Residue replacements in a minibinder against a Moraxella bovoculi DUF2591 protein

The target, a DUF2591 domain-containing protein or one domain of it: MNELTPQEALQAIADGKKLEYKFNKEKDWRIFRPLDNGVTIGDVLVRRFIFRLAQEMITVGDVSFPKPESEPLEVGTVYWVAAPTHQYYSSITTFIWGNGRDDKRYLQRGFVHLTRDAAIQHAKALVKLSGGSIDAE

The starting 93-residue minibinder: QLTHELADGRALRVSVEDGKVTARIYADPDEENPLKESEPFPVSDDGTTPRIKSISEESDDTAIVTITLDRDGDTSTRSYALDLKKMEFRQLN

The two are predicted to dock like this:
Amino acid sequence: MNELTPQEALQAIADGKKLEYKFNKEKDWRIFRPLDNGVTIGDVLVRRFIFRLAQEMITVGDVSFPKPESEPLEVGTVYWVAAPTHQYYSSITTFIWGNGRDDKRYLQRGFVHLTRDAAIQHAKALVKLSGGSIDAE
Amino acid sequence: QLTHELADGRALRVSVEDGKVTARIYADPDEENPLKESEPFPVSDDGTTPRIKSISEESDDTAIVTITLDRDGDTSTRSYALDLKKMEFRQLN
Repeated sequence: MNELTPQEALQAIADGKKLEYKFNKEKDWRIFRPLDNGVTIGDVLVRRFIFRLAQEMITVGDVSFPKPESEPLEVGTVYWVAAPTHQYYSSITTFIWGNGRDDKRYLQRGFVHLTRDAAIQHAKALVKLSGGSIDAE
Repeated sequence: QLTHELADGRALRVSVEDGKVTARIYADPDEENPLKESEPFPVSDDGTTPRIKSISEESDDTAIVTITLDRDGDTSTRSYALDLKKMEFRQLN
């Protein structure tokens, strides 16, 4: 869960961070444009709007996927690896960053993500870029 | 502890305490009460500190839990299979 608390959201807004937001009970995220969206401090505090940091995307041709992590994580951070050859594309393994050889290798190769969904999207994108097809659900 | 979302949407939570690993399965990540729980299973040697490294779902019925054992900066890794129906561990290597 990468939703920000009200306090975190207000701090991120004040810091000029790139954010997405949504009405509390909706599922679709929108790019937050502070001058255009009409979000008040009160709206954030009562959780009328829920915020998260914007997910940076990489696009190759017509395929897009979340940008992998590029810096070492804090020890103890939970992460996932894009795994295009696995049955579930990533969901089969959940990792803890231990600053070990394998952790660093996955990071260096650009496969590390902080959410399971981001790793799955990346793995599916790799399959498409290879000319393969995604399994029917 | 480490939580892994199983392919069927259940949550598998693994923890290590007192040199033993325990697994619990929940209907979803937010549930407080487990559907299933394993007996504690020894994973440490004398003088080592066990830490969970990863959880993998190998099949519908089997998860692999990887434990790092640390002794004075030297680490080794052991893998354990967890039977998801019986909730029993066995050491793989």

The binder's fifth strand pairs with the target backbone at Ile92, Thr94 and Ile96. Its first strand reaches target Val78, Ile92 through Thr94, Ile96 and Arg116, while its loops touch target Tyr88. All structures and binding outcomes here come from computation, not experiment. Each trial modifies the parent, the best design so far, which stays unless a variant takes its place.

1. H4F and S56V replace His4, which hydrogen-bonds to target Thr94, and Ser56, which does the same with target Thr93. Against the parent, predicted binding shows a large advantage to the parent. The variant has no reliable placement on the target. Neither new side chain can hydrogen-bond, which probably matters beside these threonines.

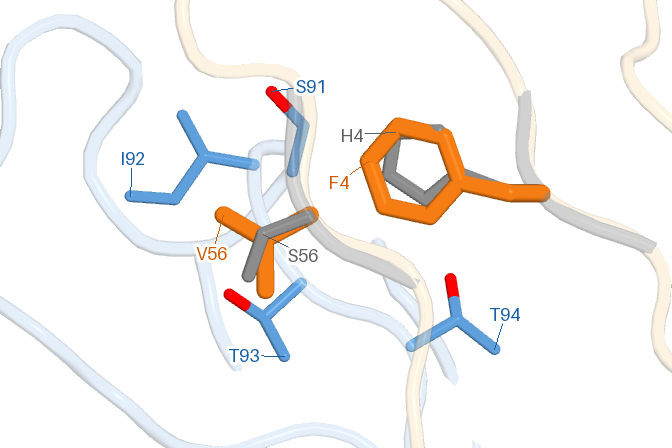
H4F and S56V overlaid on the parent's pose near target Ser91 through Thr94, with old side chains gray, new ones orange and target residues blue. These views use one predicted model apiece and draw its polar contacts as dashes; only those that persist from model to model count as bonds in the text.

2. L6M changes Leu6, which has no lasting target contact, and K53R changes Lys53, whose backbone pairs with target Ile96. With both present, the binder's hold is predicted to tighten, and this variant becomes the parent. Arg53 keeps the pairing and adds packing on target Phe95, another hydrogen bond to the Ile96 backbone and a salt bridge with target Asp103. Met6 makes no steady contact, so arginine's long, branched side chain is the likelier contributor.

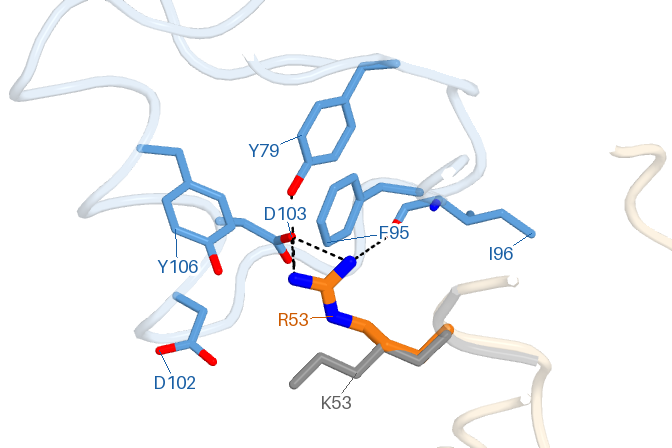
K53R near target Phe95, Ile96 and Asp103.

3. L2V shortens Leu2, which rests on target Val78, Thr94 and Ile96, while R53L replaces the arginine bridging to target Asp103. The variant should bind far less tightly than the parent, by prediction. No dependable complex emerges. Valine may fall short of the hydrophobic patch, and leucine cannot form a salt bridge.

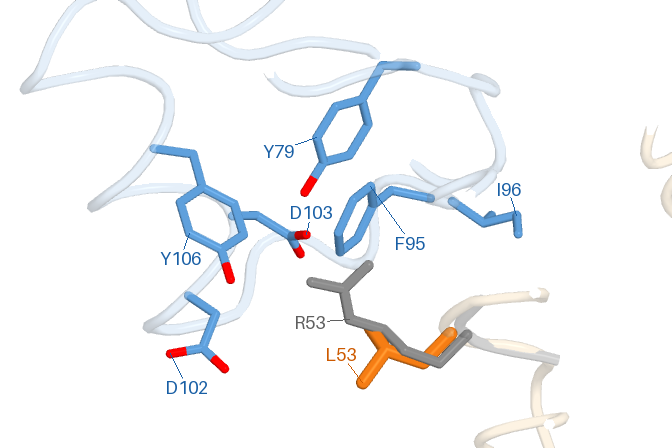
R53L near target Phe95, Ile96 and Asp103.

4. R53K restores lysine where arginine touches target Phe95, Ile96 and Asp103, and S54E replaces Ser54, also against Phe95. Relative to the parent, these make a far poorer predicted binder. Lys53 keeps the backbone pairing and salt bridge but loses arginine's other contacts. Glu54 lies on target Thr93 and Phe95, possibly an awkward setting for a charge.

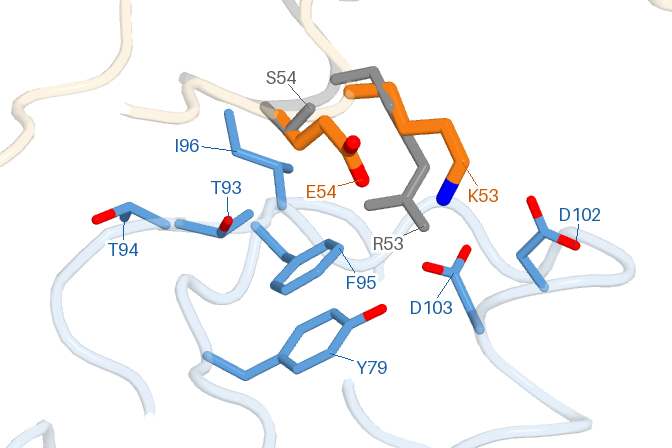
R53K and S54E near target Thr93, Phe95 and Asp103.

5. E5M, R53K and E57D alter the binder residues that contact target Arg116, Asp103 and Ile92, respectively. Carrying them, the binder is expected to bind far worse than the parent. Met5 loses the salt bridge, Lys53 switches to target Asp102, and Asp57 gives up its backbone pairing with Ile92. Ser56 also loses its bond to target Thr93, so the damage may be cumulative.

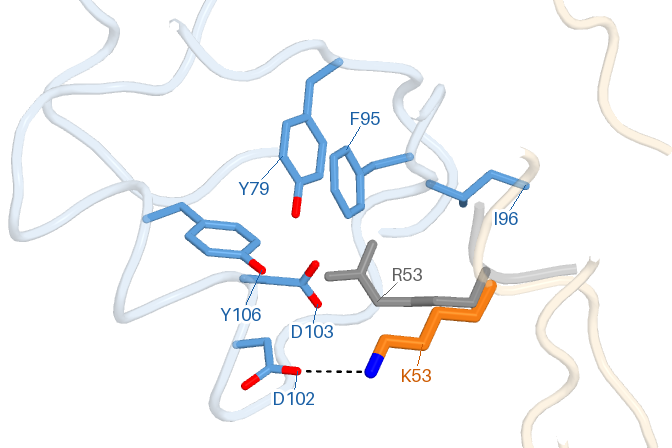
R53K near target Asp102 and Asp103.

6. I52E replaces Ile52, which grazes target Ile96, and S54L enlarges the serine against target Phe95. In predicted binding, the advantage goes heavily to the parent. The variant's position is uncertain. A charge near Ile96 or crowding at Phe95 could be responsible.

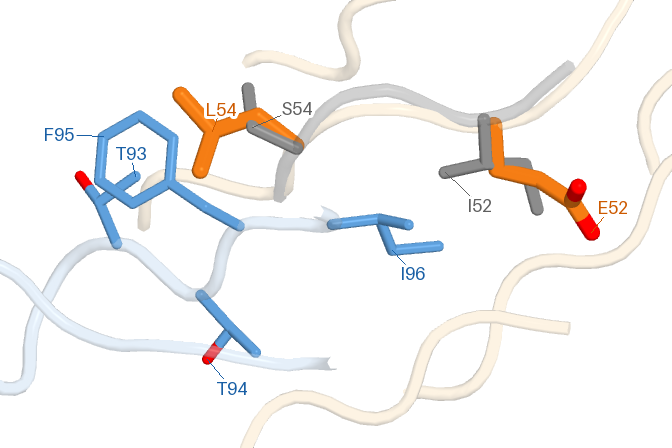
S54L and I52E overlaid on the parent's pose near target Phe95 and Ile96.

7. R53E reverses the charge facing target Asp103, and I55M replaces Ile55, whose backbone pairs with target Thr94. With these present, the modelled hold loosens greatly. No convincing arrangement is found. Glutamate would likely repel Asp103, and methionine favors a strand less than isoleucine does.

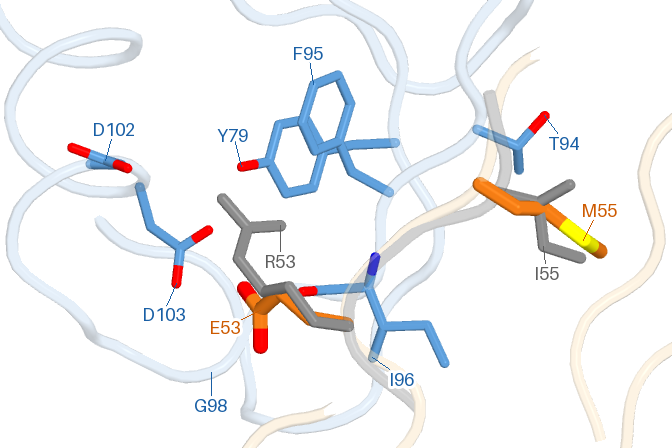
R53E and I55M overlaid on the parent's pose near target Thr94 and Asp103.

8. P50A and R51Y change two residues without steady target contacts, while I55V trims the residue paired with target Thr94. The variant is predicted to bind far less tightly than the parent. Val55 keeps the pairing, and the other two still make no lasting contact. Elsewhere, Leu2 leaves target Val78 and Ala7 leaves target Tyr88, suggesting an indirect shift that the local contacts do not explain.

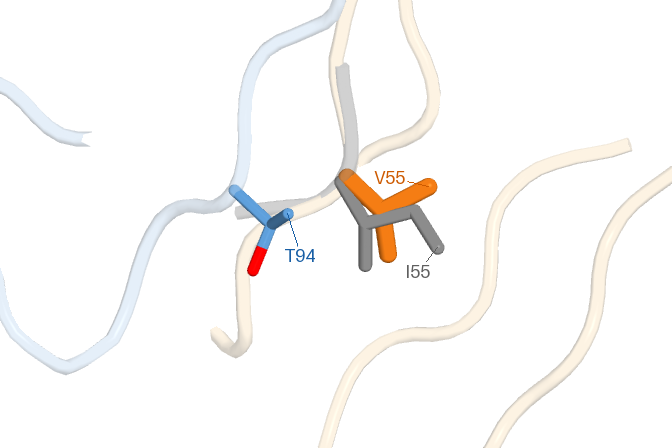
I55V beside target Thr94.

9. R53F and S54H put rings in place of the two side chains on target Phe95. Relative to the parent, they make the binder much poorer in the prediction. It finds no well-defined pose. Phenylalanine cannot supply arginine's polar bonds, and histidine may be too bulky for position 54.

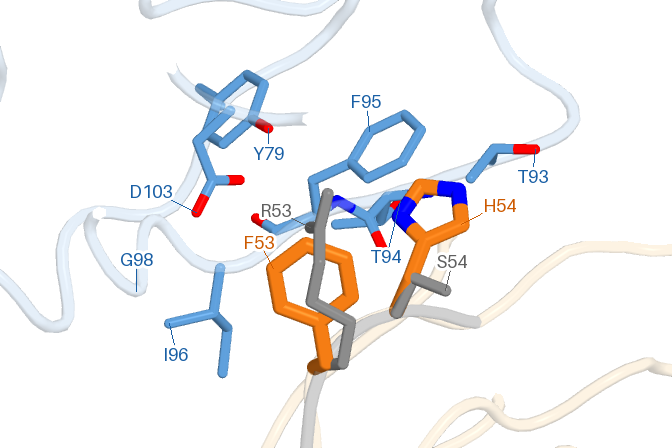
R53F and S54H overlaid on the parent's pose near target Phe95 and Asp103.

10. H4V, S54V and S56Y replace residues touching target Thr94, Phe95 and Thr93, respectively. Carrying all three, the binder is predicted to bind far worse than the parent. Its placement is again unreliable. Valine cannot make His4's hydrogen bond, and larger residues at both serine positions may obstruct the strand pairing.

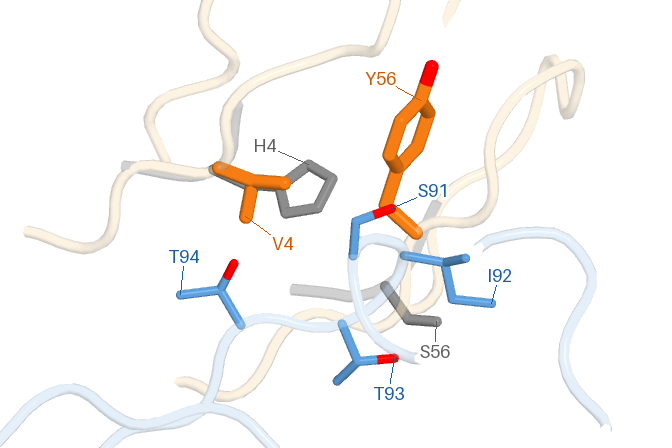
H4V and S56Y overlaid on the parent's pose near target Thr93 and Thr94.

11. E57Q neutralizes Glu57, which pairs with and packs against target Ile92, while E88T changes the binder's Glu88, which has no steady target contact. Predicted binding gives the advantage to the parent. Gln57 keeps the backbone bond but loses the packing, and Thr88 gains no contact. Either replacement could account for the decline.

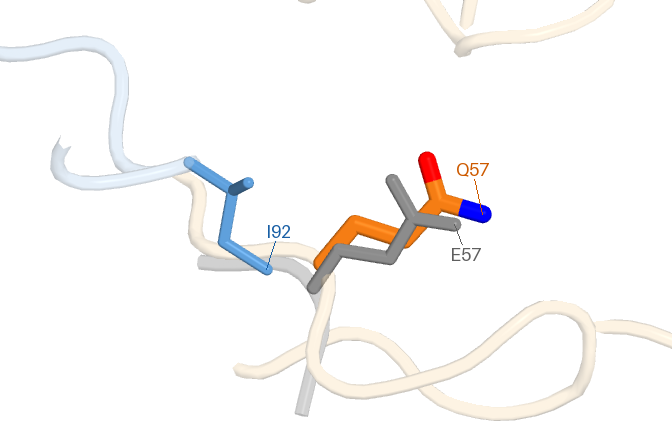
E57Q beside target Ile92.

12. H4L and R53L replace the histidine bonded to target Thr94 and the arginine bridging to target Asp103. With both present, the hold is expected to loosen sharply. No trustworthy complex results. Leucine offers packing but no side-chain hydrogen bonds, which both positions appear to need.

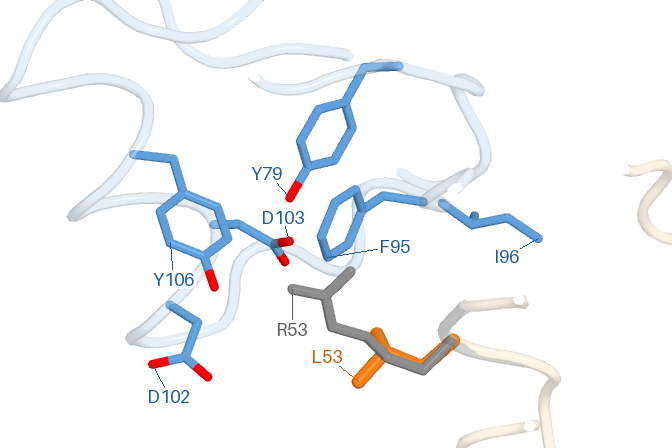
R53L overlaid on the parent's pose near target Phe95 and Asp103.

13. E57Q again changes the residue paired with target Ile92, now alongside D60E, which lengthens a loop residue with no steady contact in this parent. The variant should bind more tightly, by prediction, and becomes the parent. Gln57 trades Ile92 for a hydrogen bond to target Ser91, and Glu60 brushes target Tyr88. His4 and the backbones of Glu5 and Ala7 also bond to Ser91, although some contacts with target Tyr88, Ile92 and Thr93 disappear. This new network plausibly explains the gain, and trial 11 suggests that E57Q's effect depends on its companion.

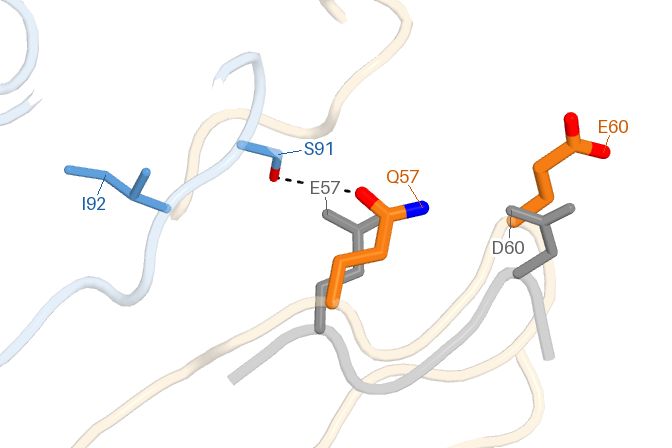
E57Q and D60E with target Ser91 and Ile92.

14. E5W replaces Glu5, which lies against target Arg116 and bonds through its backbone to target Ser91. It comes with E31A, at a position without steady contact, and E58D, where the backbone bonds to target Gln87. Together they make a better predicted binder, which becomes the parent. Trp5 keeps both contacts, Ala31 makes none, and Asp58 only skims Gln87. Ala7 regains target Tyr88 and moves its backbone bond from Ser91 to target Ser90. Tryptophan's broad ring may suit Arg116's flat, charged group, though its contribution is not isolated.

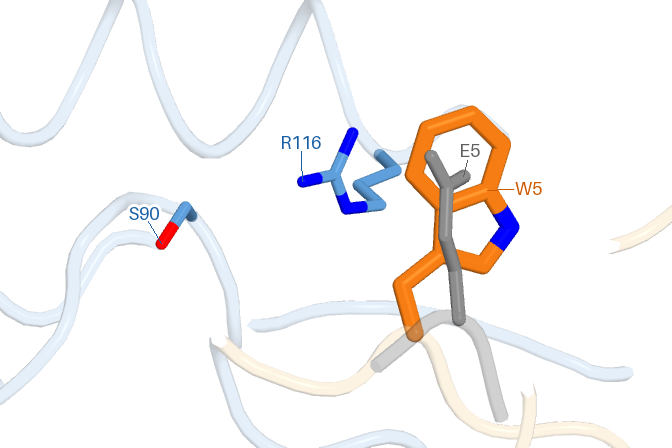
E5W near target Ser90 and Arg116.

15. W5E returns glutamate to the position against target Arg116, and I55H changes the residue paired with target Thr94. Carrying these, the binder is computed to bind far worse than the parent. Glu5 forms a salt bridge with Arg116, and His55 keeps the pairing. However, positions 4 and 5 lose their hydrogen bonds to target Ser91, and Ala7 leaves target Tyr88. The salt bridge apparently cannot compensate.

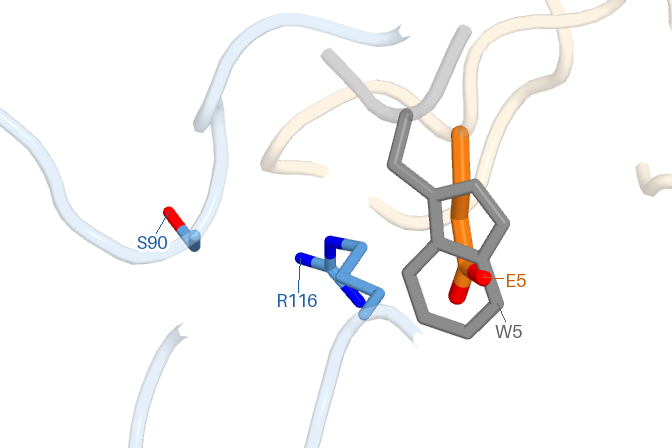
W5E near target Ser90 and Arg116.

16. H4Q replaces the histidine bonded to target Ser91 and Thr94, and E60H changes Glu60, whose backbone now bonds to target Tyr88. Here the predicted advantage lies with the parent. Gln4 bonds to the target backbone at Ser91, Ile92 and Thr94, but His60 only grazes Tyr88, and Trp5 and Gln57 both release Ser91. New bonds at one position seem not to offset losses around it.

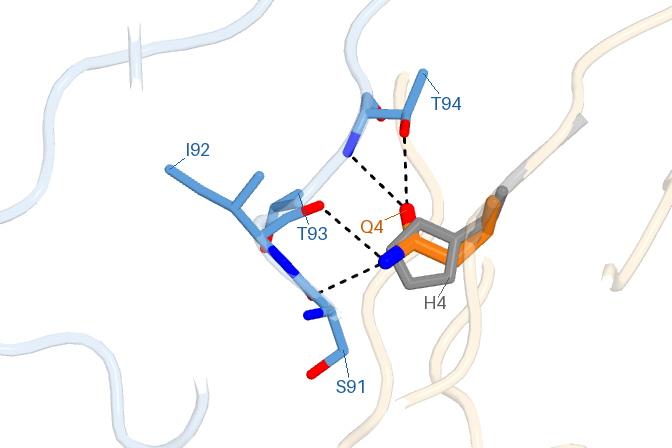
H4Q near target Ser91 through Thr94.

17. L2F, W5M and S56Q replace residues resting on target Val78, Arg116 and Thr93, respectively. With these present, the predicted hold loosens greatly. Phe2 reaches target Gly76 but leaves Thr94, Gln56 adds target Ile92, and Met5 has no lasting contact. Arg53 loses a bond it had acquired to target Tyr79, and Glu60 its bond to target Tyr88. The larger side chains may displace the binder while methionine leaves Arg116 uncovered.

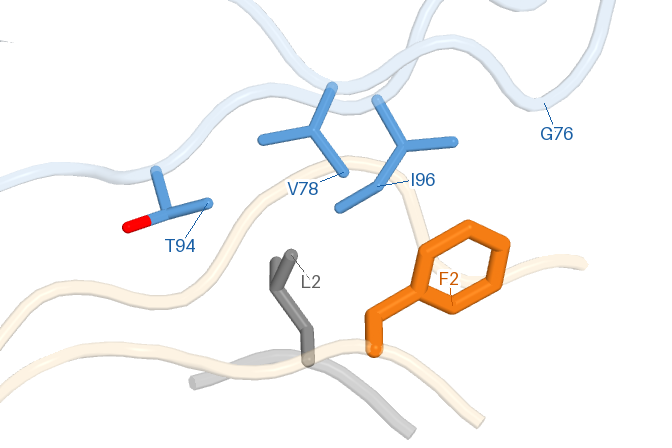
L2F near target Gly76, Val78, Thr94 and Ile96.

18. I52N changes the isoleucine grazing target Ile96, and E60M changes the glutamate whose backbone bonds to target Tyr88. The variant is expected to bind about as well as the parent, which is retained. Asn52 remains peripheral, while Met60 keeps the bond and packs on Tyr88. A backbone bond needs no particular side chain, which may explain the tolerance.

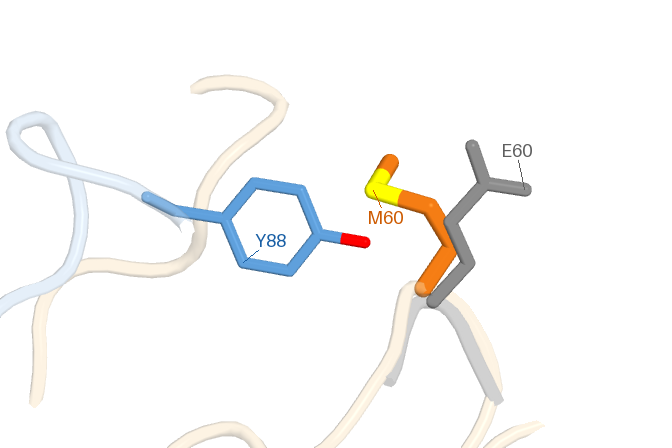
E60M beside target Tyr88.

19. W5F shrinks the ring against target Arg116, and Q57D replaces the glutamine bonded to target Ser91. Relative to the parent, these make a far poorer predicted binder. Phe5 scarcely reaches Arg116, and Asp57 loses Ser91, only brushing target Ile92. His4, Ala7 and Glu60 also lose bonds to the target loop, so both new side chains may be too short.

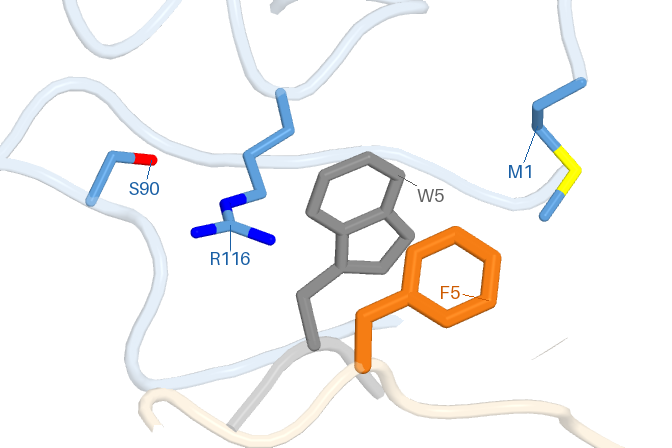
W5F near target Ser90 and Arg116.

The best design is the variant from trial 14, carrying E5W, L6M, E31A, K53R, E57Q, E58D and D60E. It has a confidently modelled interface and is predicted to bind far better than the start.

Its sequence: QLTHWMADGRALRVSVEDGKVTARIYADPDAENPLKESEPFPVSDDGTTPRIRSISQDSEDTAIVTITLDRDGDTSTRSYALDLKKMEFRQLN

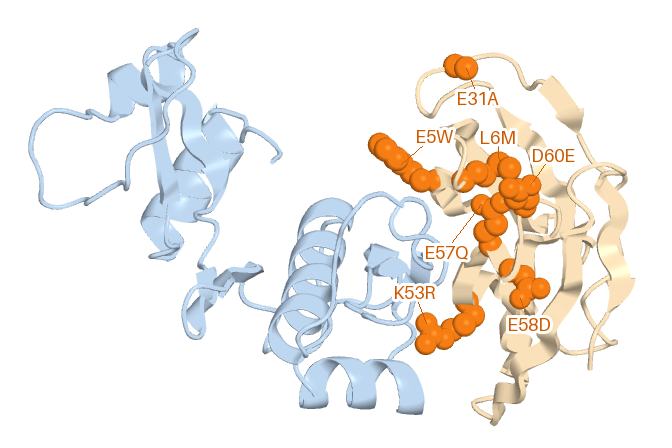
The final complex, with the target pale blue, the binder pale orange and side chains that differ from the start as orange spheres.

The predictions favor a binder strand paired with target Thr94 and Ile96, although replacements were always tested in groups, so individual preferences are inferred. On that strand they favor Arg53 reaching target Tyr79, Phe95 and Asp103, with Ile55 flanked by small serines against target Phe95 and Thr93. On the first strand, they favor a medium hydrophobic Leu2 at target Val78 and Ile96, a hydrogen-bonding His4 at target Thr94, and a broad aromatic Trp5 against target Arg116. His4, Gln57 and the Trp5 backbone converge on target Ser91, while the backbones of Ala7 and Glu60 hold target Ser90 and Tyr88. Positions 52 and 60 allow some variation. The predictions argue against hydrophobic residues at position 4, hydrophobic or acidic ones at 53, added bulk at 54 and 56, aspartate at 57, and new contacts gained at the expense of the Ser91 network.